Researcher: The target is a DUF3299 domain-containing protein from a Flavobacteriales bacterium: MTKYLIIFLFLFTKTAIAQEEIDWNTLSDVEFTDVYMEEVDEYFLYPHFGPTIRQLAGKKVKIRGFVLAIDPTENYYILSKGPFSSCFFCGVGGPETIVELEMKSSKEVFIMDEVATITGILKLNSDDIYQCNYILQDAEVYLRE

The starting design is a 70-residue minibinder: PSLEEQALETIDSIEESEYVIDDSSQGIEAWAGTMPNPAYSIKQHRDRHIEKLPEKRERLADLLEAIAKQ

A model of the two together, with the target as the first chain:
């Protein structure tokens, strides 16, 4: 009786090893300040990543959102909290609401506002003004809806 | 590929560039103040498409003239 209860509890604990699904509330663990960038003579929003998101840096995660096809001819896709008409690029929310996709395969094609769950290695970017503050490296489609 | 196929491919390429320019320009207007990442990269993608359009349009014109001479 008790042996089977212990085995049953042990089996439940093994399911926690899979890649972590994170949501946009987790990605909101960041604050921004204006920083002058001499190289381009512009002010940029500089990220100050919080402790929760910093603990996820370099880990394989999965995130569900709207795929924005910014430049499909160069495989430039961004995963967004909201659809294009109500996203960061229309003034809704800050840079924490978008994640740049570095797709493992250049053959993966998305259309604007396609809903997908994407898996990849989370990178926190504070220094490269040419990429999003959040990046999924070696990204793959986990699920298309 | 035939001249007609090349012309259709060139039309598709022009339409893809116009799509990128239109969508990127909407975002860029929203950021007229402090620049967010990745606004600069989006400007670069838009600007590359703007720069390429004249040569794509010239190629299409050349292809259409060649088709007319067949």
């Amino acid at each position: 009786m008790t042996k089977y209860l212990i085995i049953f509890l042990f089996l439940f604990t093994k399911t926690a090893i899979a890649q972590e699904e994170i949501d946009w509330n987790t990605l909101s663990d960041v604050e921004f300040t204006d920083v002058y960038m001499e190289e381009v003579d512009e002010y940029f929003l500089y990220p100050h990543f919080g402790p929760t998101i910093r603990q996820l840096a370099g880990k394989k995660v999965k995130i569900r959102g709207f795929v924005l096809a910014i430049d499909p001819t160069e495989n430039y896709y961004i995963l967004s909290k909201g659809p294009f008409s109500s996203c960061f690029f229309c003034g809704v929310g800050g840079p924490e609401t978008i994640v740049e996709l570095e797709m493992k395969s250049s053959k993966e094609v998305f259309i604007m506002d396609e809903v997908a769950t994407i898996t990849g290695i989370l990178k926190l970017n504070s220094d490269d003004i040419y990429q999003c503050n959040y990046i999924l490296q070696d990204a793959e489609v986990y699920l298309r809806e | 590929p035939s001249l007609e196929e090349q012309a259709l491919e060139t039309i598709d390429s022009i339409e893809e560039s116009e799509y990128v320019i239109d969508d990127s320009s909407q975002g860029i207007e929203a950021w007229a103040g402090t620049m967010p990442n990745p606004a600069y990269s989006i400007k670069q993608h838009r600007d590359r498409h703007i720069e390429k359009l004249p040569e794509k349009r010239e190629r299409l014109a050349d292809l259409l003239e060649a088709i007319a001479k067949q």

Where do they meet?

Modeller: The binder uses two helices and the loop between them. Helix 1 lies along target residues A69 to T73 and reaches F84, F88 and F89. The loop meets the target strand around Y43 and the stretch from D128 to C132. Helix 2 faces the target's Y76, Y130 and acidic D71 and E74. All structures and mutation effects here are computed, not measured. Each mutant is compared with the template, the best design so far.

Researcher: Binder P38, in the loop, rests against target I98, Q131 and C132. Is P38A predicted to weaken the interaction?

Modeller: Yes, greatly. The mutant has no reliable pose. Proline probably both fills this spot and stiffens the loop, and alanine does less of each.

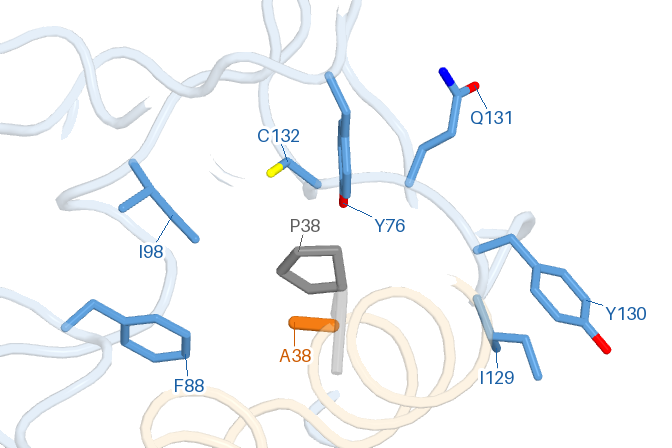
P38A laid onto the template's pose, with the old side chain gray, the new one orange and target residues, including I98, Q131 and C132, blue. In every panel, a dashed line is a polar contact in that particular model; only those that persist from model to model count as bonds in the text.

Researcher: Next door, binder N37 hydrogen-bonds to the backbone of target D128 and Q131 and touches I129 and C132. Is the predicted effect of N37R on affinity positive, negative or null?

Modeller: Negative. The binder cannot be placed with confidence. Arginine may be too long to make asparagine's close backbone bonds.

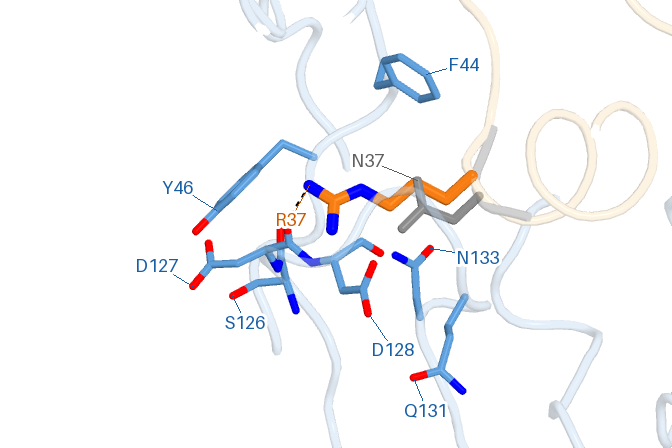
N37R with target residues including F44, D128 and Q131.

Researcher: Binder M35, also in the loop, touches target E42 and F44 and pairs its backbone with Y43 and L45. Is M35E expected to keep, gain or lose binding?

Modeller: It is likely to lose a great deal. No dependable pose emerges, but a negative charge beside target E42 could be repelled.

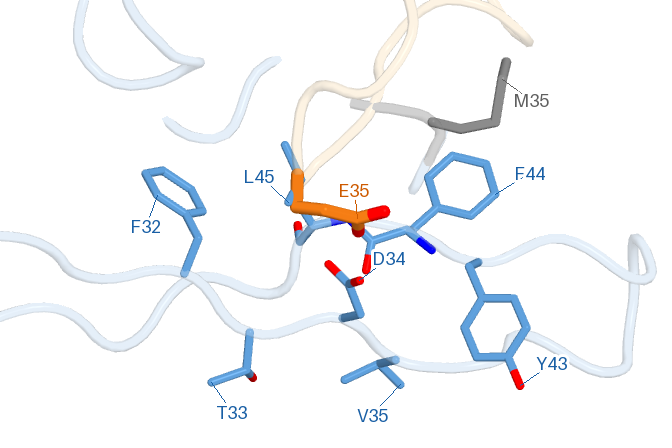
M35E laid onto the template's pose, with target D34, Y43, F44 and L45.

Researcher: Binder Y40, on helix 2, lies against target V40 and Y130. What would you anticipate for binding with Y40L?

Modeller: A large predicted improvement, and this mutant becomes the template. Leucine sits against target I129 and Y130. Binder W31 gains target L68, I78 and I98, while binder D23 and T34 lose some contacts. A smaller, wholly nonpolar side chain may fit this hydrophobic patch better and let the binder settle.

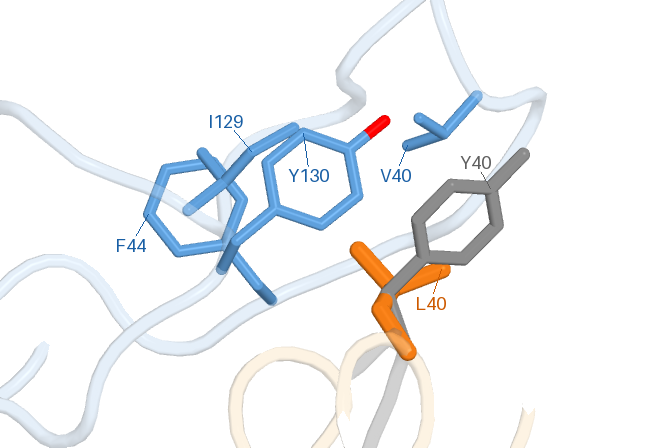
Y40L with target V40, F44, I129 and Y130.

Researcher: In this template, binder N37 still bonds to the backbone of target D128 and Q131 and touches I129. Would one anticipate N37R to bind less well here?

Modeller: Yes, much weaker binding is anticipated. Again the pose is uncertain. Arginine fares poorly in both backgrounds, which suggests a local problem of fit.

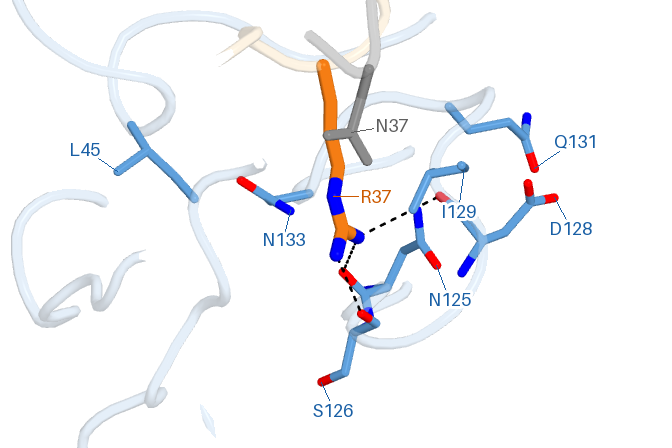
N37R with target residues including D128, I129 and Q131.

Researcher: Binder V20, on helix 1, touches target D71. Is the target predicted to be bound less tightly after V20A?

Modeller: Yes, far less tightly, and no convincing arrangement remains. Alanine is probably too short to support the helix against the target here.

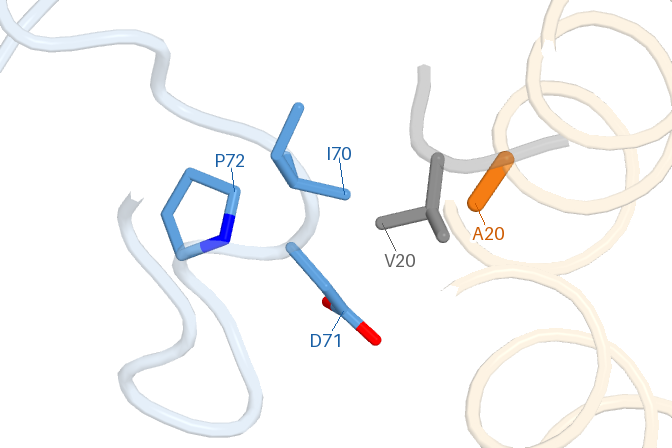
V20A with target I70, D71 and P72.

Researcher: Binder H49, on helix 2, hydrogen-bonds to target D71 and T73. Does H49E weaken the modelled interaction?

Modeller: Yes, severely. Glutamate puts a negative charge near target D71, and the pose shifts. Helix 1 gains contacts with target F84 and F89 but loses those with D71 and T73. Replacing hydrogen bonds with charge repulsion is the likely cause.

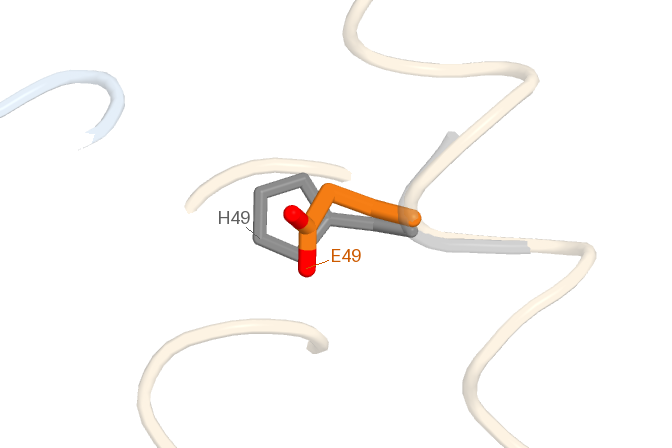
H49E, with the template binder laid onto the mutant's pose.

Researcher: Binder Q44, on helix 2, leans on target Y130. Is the computed effect of Q44V on affinity positive, negative or null?

Modeller: Negative. Valine makes no lasting contact, and binder W31 loses target L68, I78 and I98, although binder D23 and T34 gain contacts. Valine probably lacks the reach of glutamine, and its branching suits a helix less well.

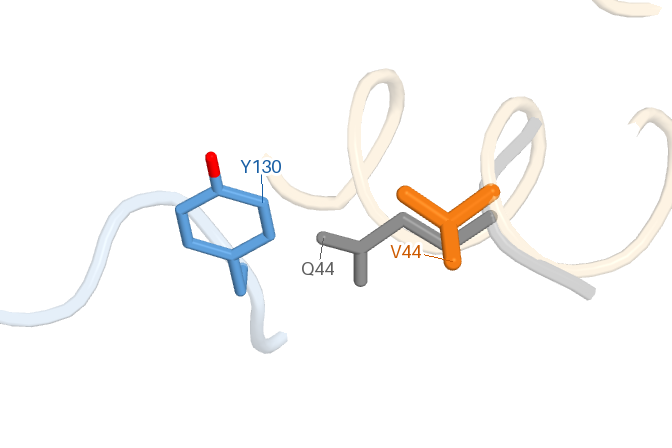
Q44V with target Y130.

Researcher: Binder G27, on helix 1, only grazes target F84. Is G27L expected to keep, gain or lose binding?

Modeller: It is likely to gain, so the template is now Y40L+G27L. Leucine meets target F84 and F89, and contacts rearrange around binder D23, W31 and P38. It plausibly covers aromatic surface that glycine leaves open, and may also steady the helix.

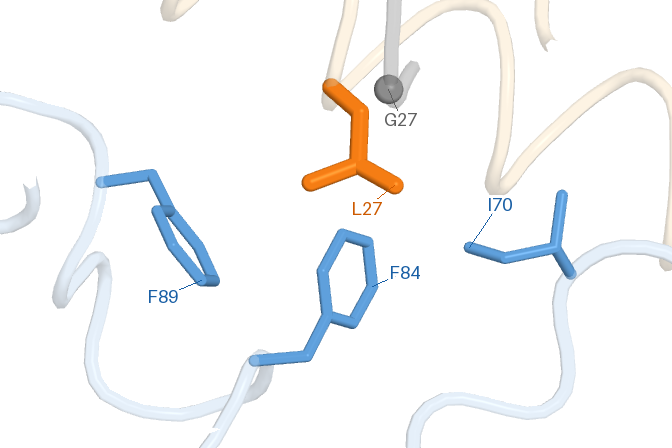
G27L with target I70, F84 and F89.

Researcher: One turn away, binder D23 lies against target F84 and M112. What would you anticipate for binding with D23V?

Modeller: A predicted improvement, making Y40L+G27L+D23V the template. Valine keeps both contacts and adds target I70. Among other shifts, binder Y19 regains its hydrogen bond to the backbone of target A69. These nonpolar surroundings probably suit valine better than a carboxylate, which is costly to take out of water.

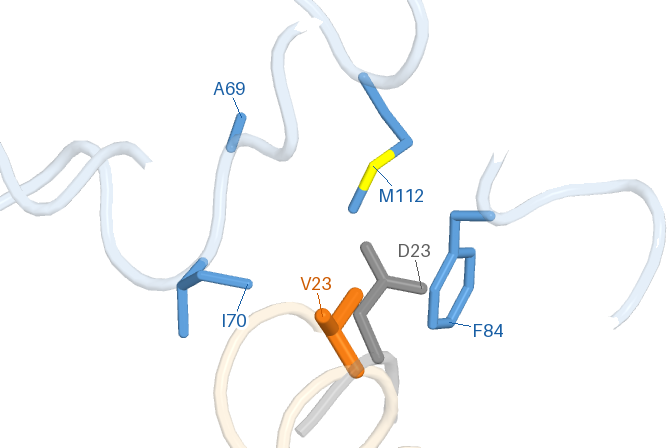
D23V with target A69, I70, F84 and M112.

Researcher: Binder I42, on helix 2, contacts target I70 and Y76. Would one anticipate I42L to bind less well than the template?

Modeller: No, comparable binding is anticipated, and the template stays. Leucine touches the same two residues, with some contacts gained and others lost elsewhere. Either isomer appears to fill the space.

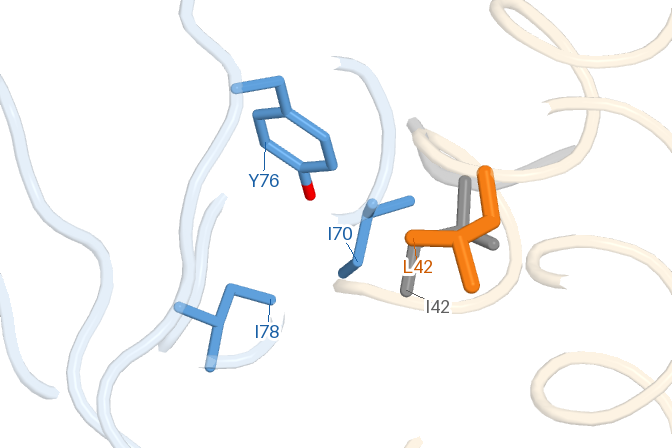
I42L with target I70, Y76 and I78.

Researcher: Binder M35 now makes only a backbone hydrogen bond with target Y43. Is the target predicted to be bound less tightly after M35G?

Modeller: No, about equally tightly. Glycine just brushes target Y43. The methionine side chain seems dispensable in this template, so the earlier loss with glutamate may reflect its charge, though the backgrounds differ.

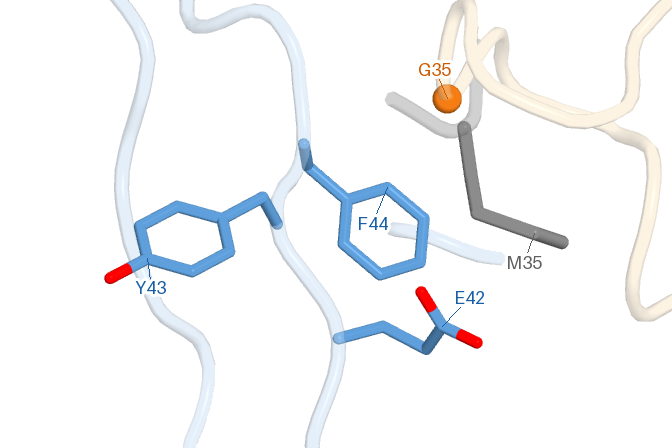
M35G with target E42, Y43 and F44.

Researcher: Binder V20 still rests on target D71. Does V20W weaken the predicted interaction?

Modeller: Yes, sharply. Tryptophan lies on target P72 and T73 instead. Binder E16 loses target T73, and binder Y19 loses target A69 and P72. The large ring seems to displace its neighbours. Together with alanine, this suggests a narrow size requirement.

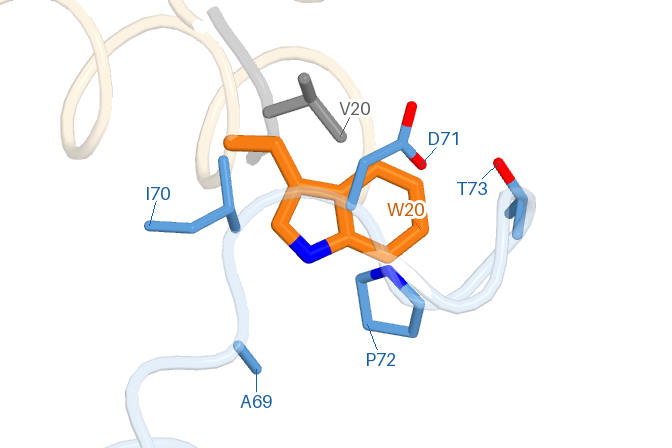
V20W with target residues A69 to T73.

Researcher: Binder L27 sits against target F84 and F89. Is the modelled effect of L27F on affinity positive, negative or null?

Modeller: Essentially null. Phenylalanine makes only a glancing contact with target I70, so the contacts do not explain the result. Perhaps leucine and phenylalanine both support the helix better than glycine.

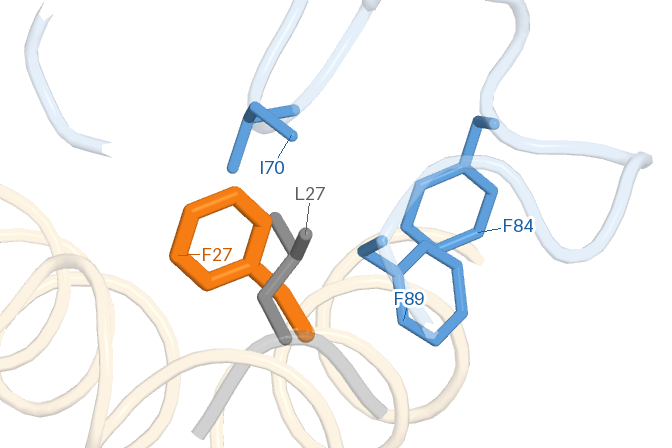
L27F with target I70, F84 and F89.

Researcher: Binder N37 retains its bonds to the backbone of target D128 and Q131 and its contact with I129. Is N37S expected to keep, gain or lose binding?

Modeller: It is likely to keep it. Serine touches target F44 and I129 and hydrogen-bonds to the backbone of the latter. Unlike arginine, a small polar residue apparently fits and can find another backbone partner.

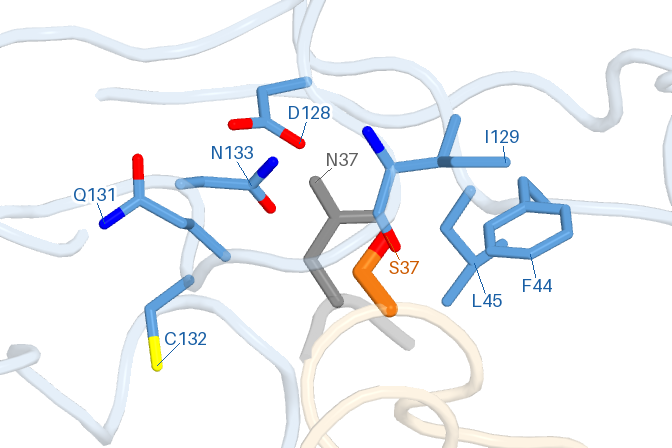
N37S with target residues including F44, D128, I129 and Q131.

Researcher: Binder L40 now nestles among target V40, F44, I129 and Y130. What would you anticipate for binding with L40M?

Modeller: Essentially no predicted change. Methionine keeps all those partners except target I129. The patch seems to accept either nonaromatic, hydrophobic side chain.

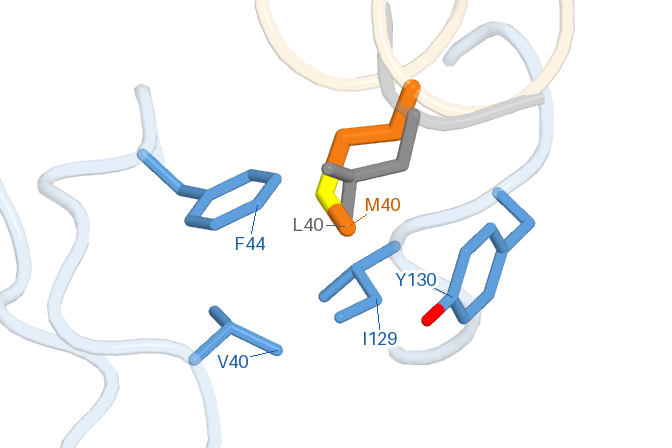
L40M with target V40, F44, I129 and Y130.

Researcher: Binder R48, on helix 2, forms a salt bridge with target E74. Would one anticipate R48M to bind less well?

Modeller: No, similar binding is anticipated. Methionine has no persistent target contact. The salt bridge probably adds little, as is common when water competes for the charges.

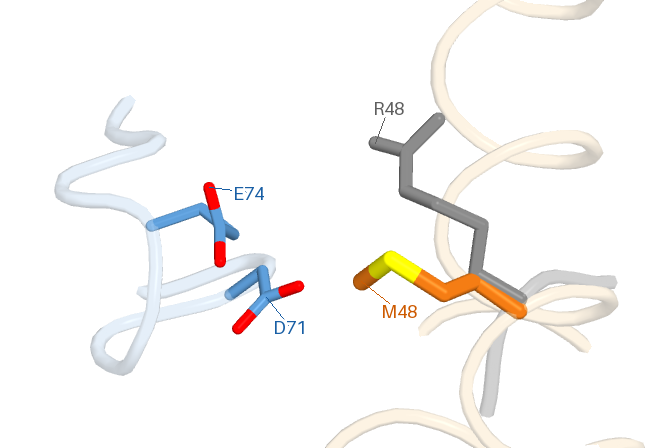
R48M with target D71 and E74.

Researcher: Binder A30, on helix 1, touches target F89. Is the target predicted to be bound less tightly after A30Y?

Modeller: No, about as tightly, so the template is unchanged. Tyrosine reaches target F89 and C90, and binder W31 and S41 gain contacts, but binder L27 loses target F89. The gains and the loss may cancel.

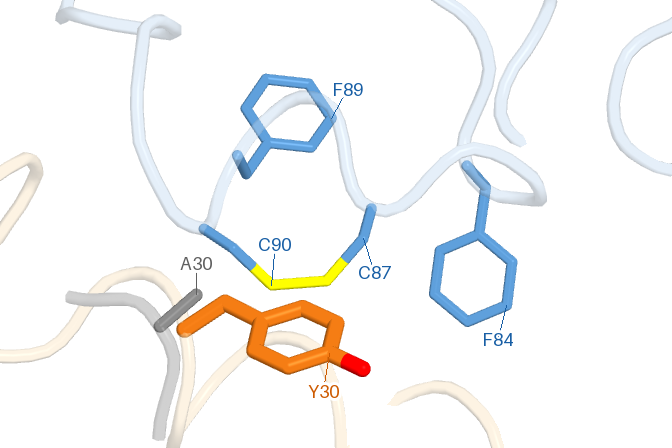
A30Y with target F84, C87, F89 and C90.

Researcher: Which design comes out best overall?

Modeller: Y40L+G27L+D23V, which has a confidently modelled interface and is predicted to bind far better than the starting design. Its sequence is: PSLEEQALETIDSIEESEYVIDVSSQLIEAWAGTMPNPALSIKQHRDRHIEKLPEKRERLADLLEAIAKQ

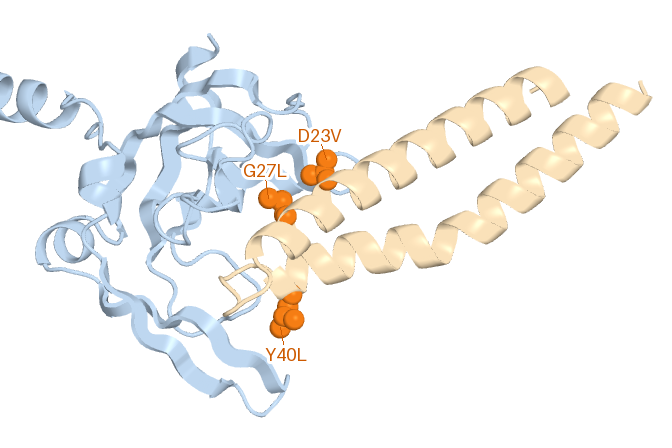
The whole final complex, with the target pale blue, the binder pale orange and the side chains that differ from the start as orange spheres.

Researcher: What does this target want from a binder?

Modeller: The predictions favor moderately sized hydrophobic side chains on two patches. Binder position 40, which gives the largest gain, takes leucine or methionine against target V40, F44 and Y130. Near target I70, F84 and F89, the binder does better with valine than aspartate at 23, and with leucine than glycine at 27, where phenylalanine also serves.

They also favor keeping the binder's valine at 20, proline at 38, glutamine at 44 beside target Y130, and histidine at 49 bonded to target D71. Binder position 37 suits a small hydrogen-bonding residue, asparagine or serine. There is latitude elsewhere in the binder, since A30Y, M35G, I42L and R48M each change little on their own.

The changes to avoid, by these predictions, are a negative charge at binder 35 or 49, both near acidic target residues, bulky replacements at 20 or 37, and smaller side chains at 20, 38 or 44.